Researcher: A glutamate on one strand of the target sits against the CDR2 loop of our nanobody. The target is hydrogenase maturation factor HypA from a Clostridiales bacterium.

Target sequence: MRGGPGRRWVRVGSFPSLIIDRFSGGGTTHELGLMDQILRAIRESAAAEGVTRVKTVALVVGRRSGALPDALRFAFEVLTAGGEAGDGDADGSGDGSAADETARLFRGARLIIEEPPVRARCRRCGLEYGEDDGDAATNWAFLCPRCGAGAPEFISGRELRVEFYEGE

Starting nanobody: EVQLAESGGGLVEPGGSLRLSCAASGRTFGIYSMGWGRQAPGKQRELVATITFSGYIKYVDSVKGRFTISRDNAKNTVYLQMNSLKPEDTAVYYCNARLSTNGGTTEESWGQGTQVTVSS

This is the structural model for those sequences.
């Protein structure tokens, strides 16, 4: 964890994996909800840590996590839009809605996403295999290349978590 | 953005070992994916080892089992331990830092390089 004066690195726990419908016409709607939960969790942590401006949000999003990285990027842009903090509340509430507080906290923030490869262990024969070996890249069912069994234990590829955020 | 300085190269006999170090400065080191590339004479530069901000490591096949990448975020340093060196490993080794953002822009920096020569 690194930062100069006035910078804070804060790790945040994983969010639960969600089942994703890849054919949802509102794929960005699902990721909007996920991103909203992520930003709320960071906002709560930031308040507790005395962070008033977030500069970077770092996510780990596996290919089998149920979330699409590009949709998460779009959701982040939408939910942090209007990053100029100010008196923009139409009814003069000053304290802002959750959306206003989010926009102020995350104004200009970057989102970085790590996409770990899918790796699995065969439950039948114990073989460890994955897409970074090249063998499973074309195997949509993710069958064990040695014994043909399905339904492996995934070692990586199902992650959905905030690794850290940094701010000031 | 981030500035990278390699050290630890040299001349070594086949089967020998070297440890490369890369010191980073200028920006928060922990947000970058770090790596080592190499360029042999007349060849294109190739990444041979990478380590992401969460610590996920990947190697090209030609170095698996012989090279180990690690990072120390406290010291803003990434290392490449190279064992069982072969003449084919002779190259200039470059430190690499990559950062991809929500706008699709990729920031990439390379160091100046350190020569590794494996001579029979």
């Amino acid at each position: 964890m690194r930062g100069g004066p006035g910078r804070r690195w804060v790790r945040v726990g994983s969010f639960p994996s969600l089942i994703i419908d890849r054919f949802s016409g509102g794929g960005t709607t699902h990721e909007l909800g996920l991103m909203d939960q992520i930003l709320r969790a960071i906002r709560e942590s930031a308040a507790a840590e005395g962070v008033t401006r977030v500069k970077t949000v770092a996510l780990v999003v596996g290919r089998r996590s149920g979330a699409l990285p590009d949709a998460l990027r779009f959701a982040f842009e939408v939910l942090t839009a209007g990053g100029e903090a100010g008196d923009g509340d139409a009814d003069g509430s000053g304290d802002g809605s959750a959306a206003d507080e989010t926009a102020r906290l995350f104004r200009g923030a970057r989102l970085i996403i790590e996409e770990p490869p899918v790796r699995a262990r065969c439950r039948r024969c114990g073989l460890e295999y994955g897409e970074d070996d090249g063998d499973a890249a074309t195997n949509w069912a993710f069958l064990c290349p040695r014994c043909g069994a399905g339904a492996p234990e995934f070692i990586s590829g199902r992650e959905l978590r905030v690794e850290f955020y940094e701010g000031e | 953005e981030v500035q990278l300085a390699e050290s630890g190269g040299g001349l070594v006999e086949p089967g020998g070992s070297l440890r490369l170090s890369c010191a980073a400065s200028g920006r928060t080191f922990g947000i970058y994916s770090m790596g080592w590339g190499r360029q042999a004479p007349g060849k294109q530069r190739e990444l041979v080892a990478t380590i992401t901000f969460s610590g996920y490591i990947k190697y090209v096949d030609s170095v698996k089992g012989r090279f180990t990448i690690s990072r120390d975020n406290a010291k803003n340093t990434v290392y490449l331990q190279m064992n069982s060196l072969k003449p084919e490993d002779t190259a200039v080794y470059y430190c690499n830092a990559r950062l991809s953002t929500n706008g699709g822009t990729t920031e990439e920096s390379w160091g100046q390089g350190t020569q590794v020569t494996v001579s029979s």

How do they meet?

Modeller: Every structure and binding effect here is a prediction, and none of these nanobodies has been made or tested. Numbering runs sequentially along each chain, not by an antibody scheme.

That glutamate is E114. The binder's T52 and S54 hydrogen-bond to it, while F53 lies against the target's A58, I112, I113, E114, E163 and F164. In CDR1, T28 and I31 rest on the target's W9. In CDR3, N102 touches the target's F76 and hydrogen-bonds to the backbone of L111.

Researcher: What does R to L at position 27, in CDR1, do?

Modeller: Predicted binding is stronger. The binder's R27 sits near the target's R110, positive against positive. Leucine makes no steady contact, so the gain probably comes from removing repulsion. A salt bridge also appears between the binder's K64 and the target's D133. This candidate becomes the working design.

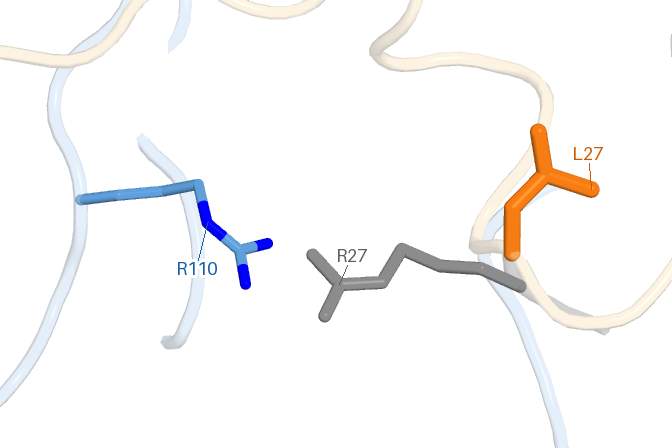
R to L at position 27 beside the target's R110, with the old side chain gray, the new one orange and target residues blue. The close-ups each come from a single predicted structure, whose polar contacts are dashed; the text goes by what most predictions agree on, which may be fewer bonds.

Researcher: And in CDR2, T to I at position 52, F to L at 53, S to T at 54 and Y to T at 56?

Modeller: The combination is predicted to be severely damaging, and we discard it. No reliable binding arrangement emerges. Isoleucine cannot make T52's side-chain hydrogen bond to the target's E114, and the aromatic rings at 53 and 56 are gone, but no single replacement can be blamed.

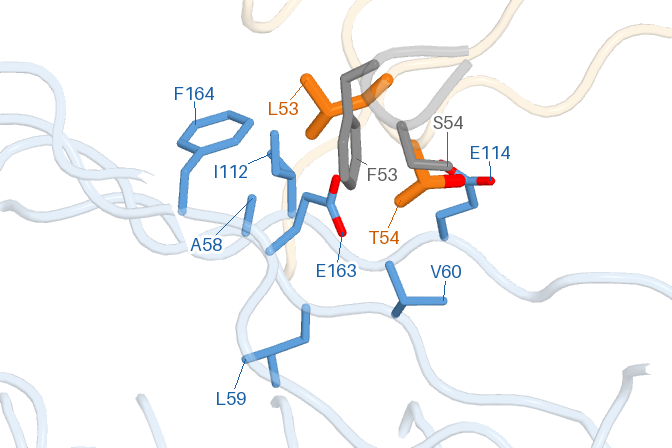
F to L at position 53 and S to T at 54, overlaid on the earlier design's pose, with the target's A58, I112, E114, E163 and F164.

Researcher: What about T to G at position 52 alone?

Modeller: It is predicted to stabilize the complex. Threonine's hydrogen bond to the target's E114 disappears, and glycine hardly reaches that residue. However, the binder's F53 gains a backbone hydrogen bond to E114, and Y56 settles on the target's P116. Removing the side chain plausibly lets the loop sit closer. G52 joins the working design.

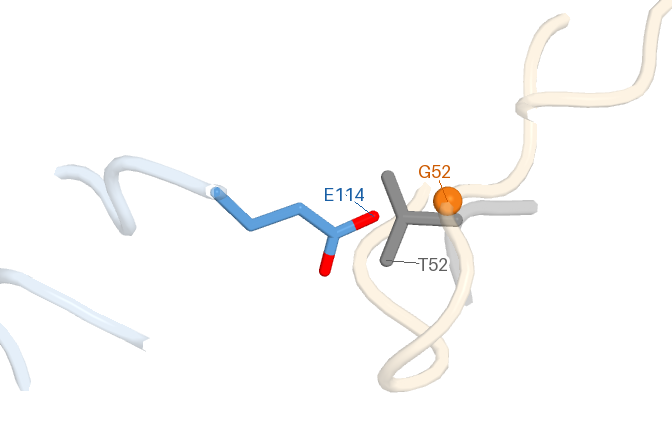
T to G at position 52 beside the target's E114.

Researcher: Back in CDR1, how does T to D at position 28 fare?

Modeller: Predicted binding is essentially unchanged. In the working design, threonine hydrogen-bonds to the target's R7 and rests on W9. Aspartate instead forms salt bridges with R11 and K55, but approaches the negative E166, and the binder's I31 loses contact with W9 and R110. Gains and losses seem to cancel, so T28 stays.

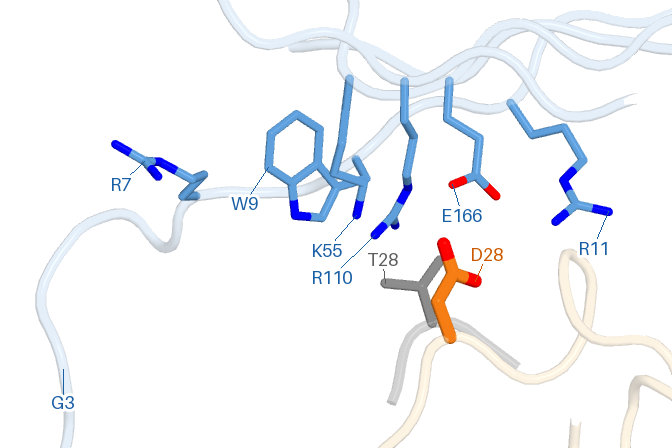
T to D at position 28 among the target's R7, W9, R11, K55 and E166.

Researcher: In CDR3, T to S at position 101?

Modeller: This replacement is predicted to be tolerated, without a gain. Both side chains lie against the target's R110, so threonine's methyl group appears dispensable. The binder's L99 picks up contact with R110, while Y56 loses the target's P116. We leave the working design alone.

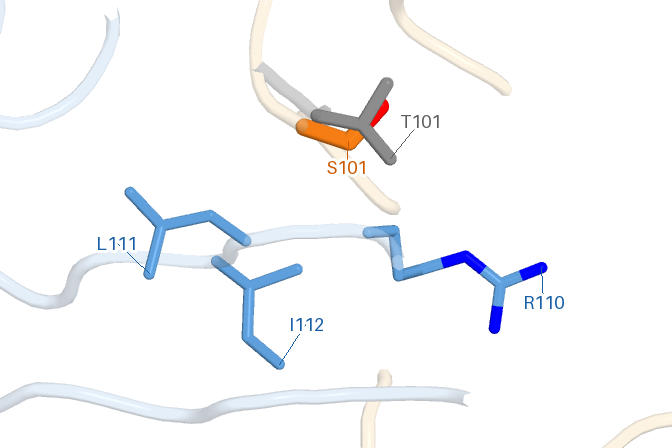
T to S at position 101 with the target's R110, L111 and I112.

Researcher: Does G to R at position 55, in CDR2, alter anything?

Modeller: Predicted binding stays about level. Like glycine, arginine only grazes the target's E114, and no salt bridge forms. An opposite charge evidently adds little unless it can reach its partner. G55 remains.

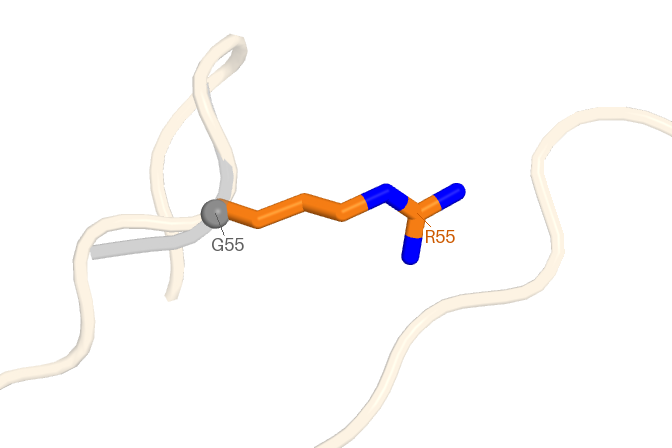
G to R at position 55, with no target residue near enough to be drawn.

Researcher: And G to E at position 30, in CDR1?

Modeller: The complex is predicted to be about as stable as before. Glycine just brushes the target's W9 and F164, whereas glutamate rests against W9. That added contact brings no evident benefit, and we keep G30.

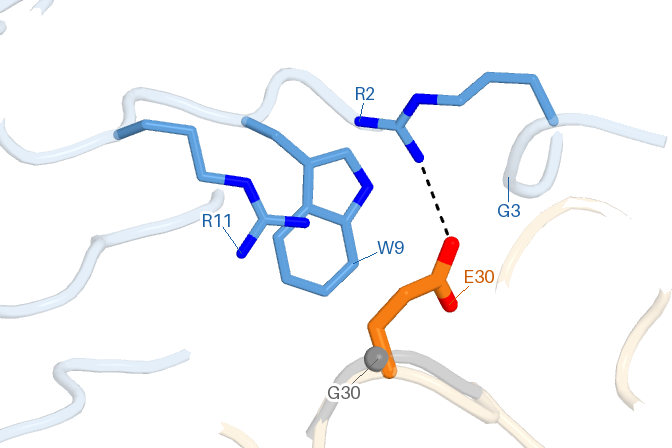
G to E at position 30 near the target's W9 and R11.

Researcher: What happens with G to S at position 52?

Modeller: It is predicted to destabilize the complex. Serine hydrogen-bonds to the target's E114, but the backbone bond from the binder's F53 to E114 is lost. Threonine shows the same trade, suggesting that a side chain here obstructs a more useful backbone interaction. Glycine stays.

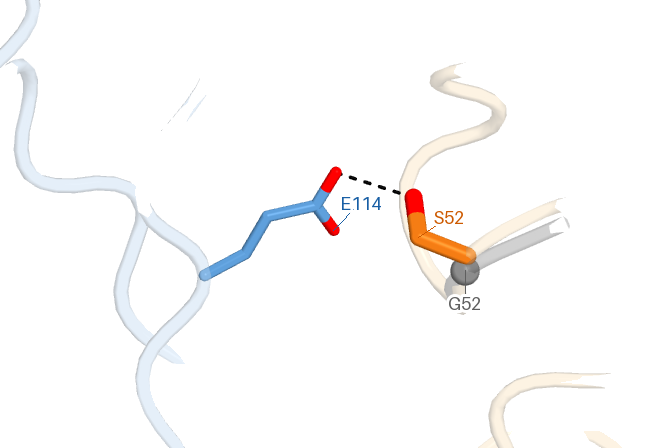
G to S at position 52 beside the target's E114.

Researcher: Take G to R at position 52, Y to K at 56, L to I at 99 and N to M at 102.

Modeller: Predicted binding is far weaker, with no dependable placement on the target, so none is kept. Arginine may crowd the loop, and lysine removes a ring that lies on the target's E114 and P116. Methionine lacks the amide with which N102 bonds to the target's E77 and the L111 backbone. L99 has only faint contacts to lose. These effects cannot be separated.

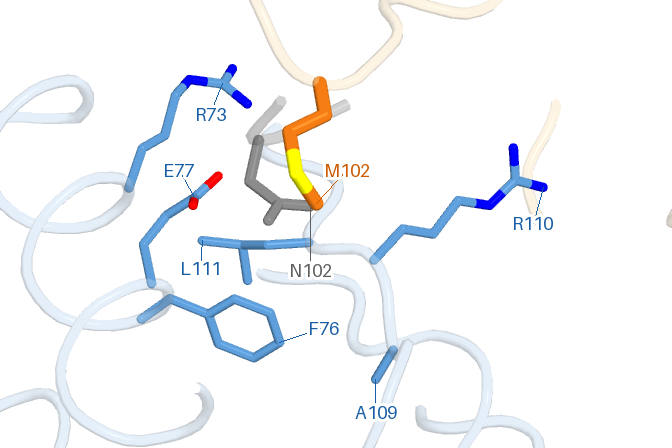
N to M at position 102 with the target's R73, F76, E77 and L111.

Researcher: How about T to H at position 101?

Modeller: The predicted effect is neutral. Histidine lies against the target's R110 as threonine and serine do, so this position seems to accept polar side chains of different sizes. The working design retains T101.

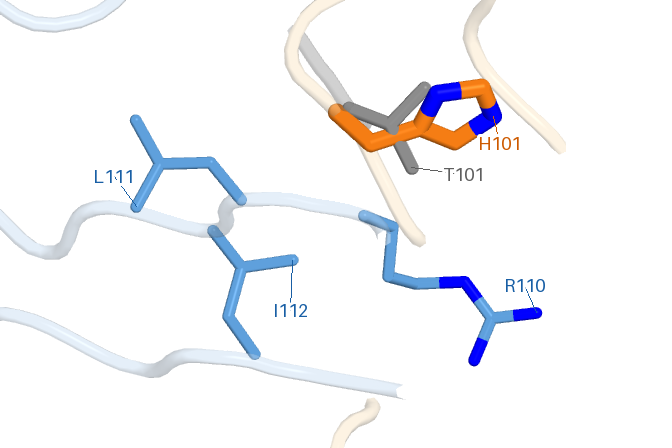
T to H at position 101 with the target's R110, L111 and I112.

Researcher: Now combine T to D at position 28, Y to L at 56, T to S at 101 and G to S at 103.

Modeller: Together they are predicted to be advantageous, and all enter the working design. Leucine keeps tyrosine's packing on the target's E114 and P116, a reasonable fit for a nonpolar side chain against proline, but gives up a hydrogen bond to E159. D28 loses threonine's contacts and sits near the target's E166, this time without salt bridges. S101 stays on R110, and S103, like glycine, scarcely touches E77. The binder's L99 gains contact with R110, while I31 leaves W9.

These contacts do not clearly explain the gain. D28 and S101 are each neutral alone, and L56 and S103 are never isolated, so the credit belongs to the set.

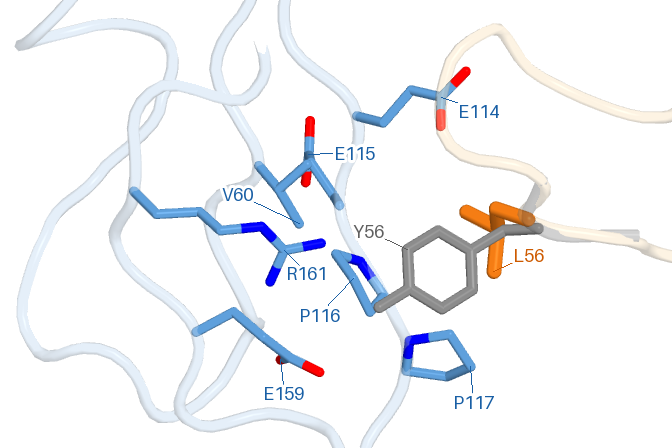
Y to L at position 56 with the target's E114, P116, P117 and E159.

Researcher: What of F to Y at position 53, L to Y at 56, S to F at 100 and N to D at 102?

Modeller: This candidate is predicted to destabilize the complex greatly, and we set it aside. Y53 adds hydrogen bonds to the target's backbone at L59, I112 and E114, but loses I113. Y56 regains the bond to E159, and F100, like serine, hardly meets the target. D102 loses packing on R73 and F76 and the backbone-to-backbone bond with L111, while the binder's I31 comes off R110 and I112.

Burying a hydroxyl at 53 or adding charge at 102 could be costly, though neither is isolated. Extra hydrogen bonds do not guarantee a better design.

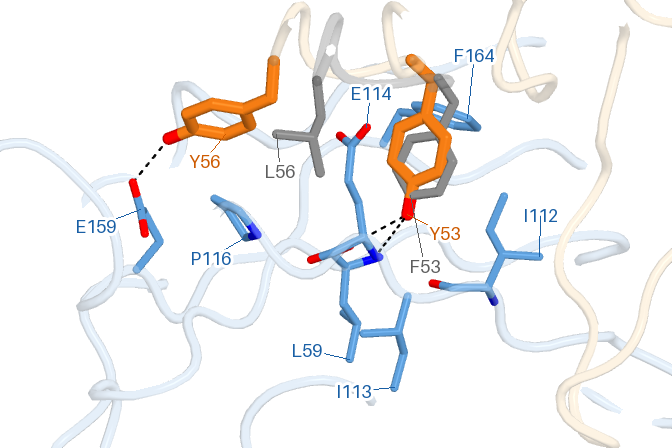
F to Y at position 53 and L to Y at 56, with the target's L59, I112, E114, P116 and E159.

Researcher: And G to L at position 30, F to R at 53, G to A at 55 and L to Y at 99?

Modeller: Much weaker binding is predicted, without a credible pose, and the working design stands. Arginine at 53 is a natural suspect, since it puts a charge where phenylalanine covers the target's A58, I112 and F164. Still, added bulk at the lightly touching glycines, or at 99 against the target's R110, may contribute.

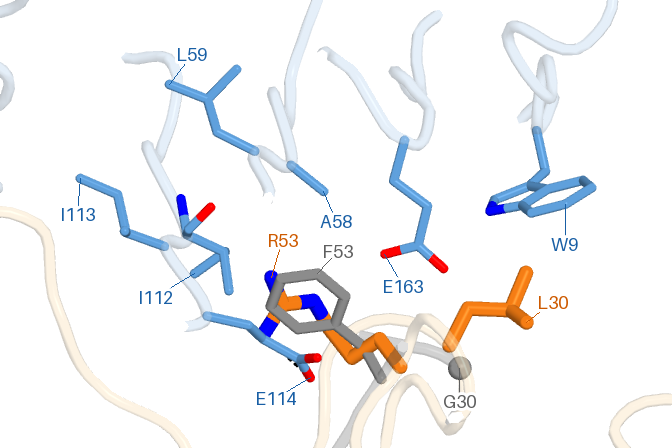
F to R at position 53 and G to L at 30, with the target's W9, A58, I112, E114 and E163.

Researcher: Consider D to K at position 28, I to N at 31, S to K at 54 and S to W at 100.

Modeller: The set is predicted to be highly damaging and is dropped. Its position on the target is uncertain. K28 might relieve repulsion from the target's E166, but asparagine is a polar substitute for I31's packing on R110, I112 and F164. Lysine removes the hydroxyl that S54 offers E114, and tryptophan adds bulk near L111 and I112. The individual costs remain unknown.

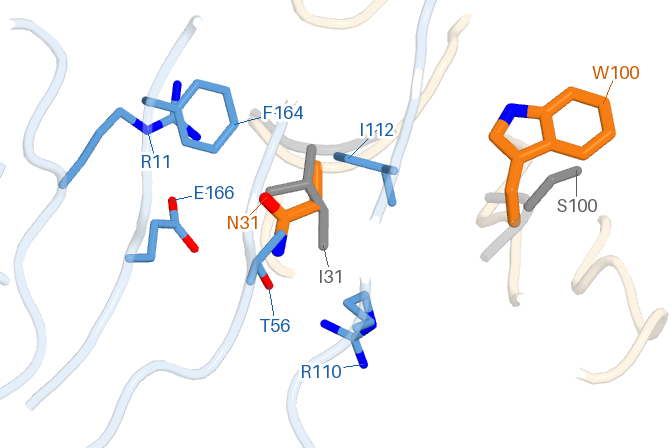
S to W at position 100 and I to N at 31, overlaid on the earlier design's pose, with the target's R110, I112 and F164.

Researcher: What does G to L at position 52 do?

Modeller: On its own, it is predicted to destabilize the complex severely. Glycine sits lightly beside the target's E114, whereas with leucine no convincing pose appears. This fits a space too tight for a side chain, and G52 is retained.

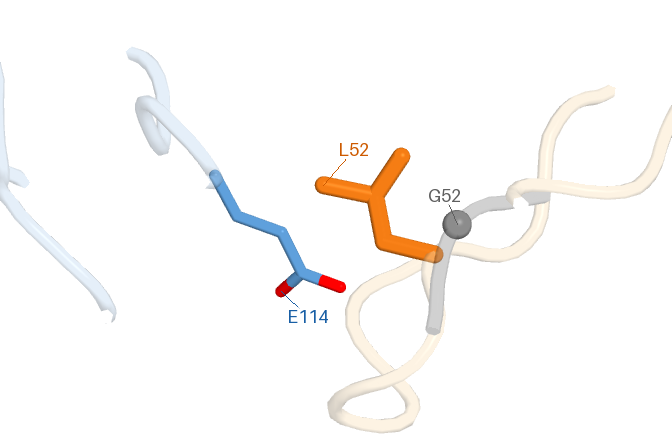
G to L at position 52 beside the target's E114.

Researcher: Which design comes out best?

Modeller: The working design with L27, D28, G52, L56, S101 and S103. Its predicted binding is far stronger than the starting nanobody's, and its interface is modelled with confidence.

Final sequence: EVQLAESGGGLVEPGGSLRLSCAASGLDFGIYSMGWGRQAPGKQRELVATIGFSGLIKYVDSVKGRFTISRDNAKNTVYLQMNSLKPEDTAVYYCNARLSSNSGTTEESWGQGTQVTVSS

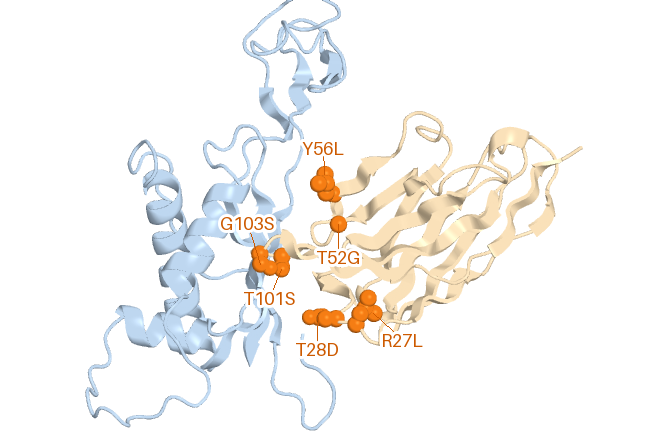
The whole final complex, with the target pale blue, the binder pale orange and side chains that differ from the start as orange spheres.

Researcher: So what does this target want from a binder?

Modeller: The predictions favor a CDR2 that fits closely around the target's E114: glycine at 52, phenylalanine at 53 covering A58, I112 and F164, and serine at 54 supplying hydrogen bonds. Leucine at 56 suits the target's P116. On either side, the binder's I31 provides nonpolar packing, and N102 pairs with the backbone of the target's L111. Apart from position 52, these preferences rest on contacts and combined replacements.

Positions 28, 30, 55 and 101 tolerate the single replacements tried. The predictions argue against a positive charge at 27 near the target's R110 and against a side chain at 52, even one that makes a hydrogen bond. More tentatively, they discourage polar or charged replacements at 31 and 53, and the loss of asparagine at 102.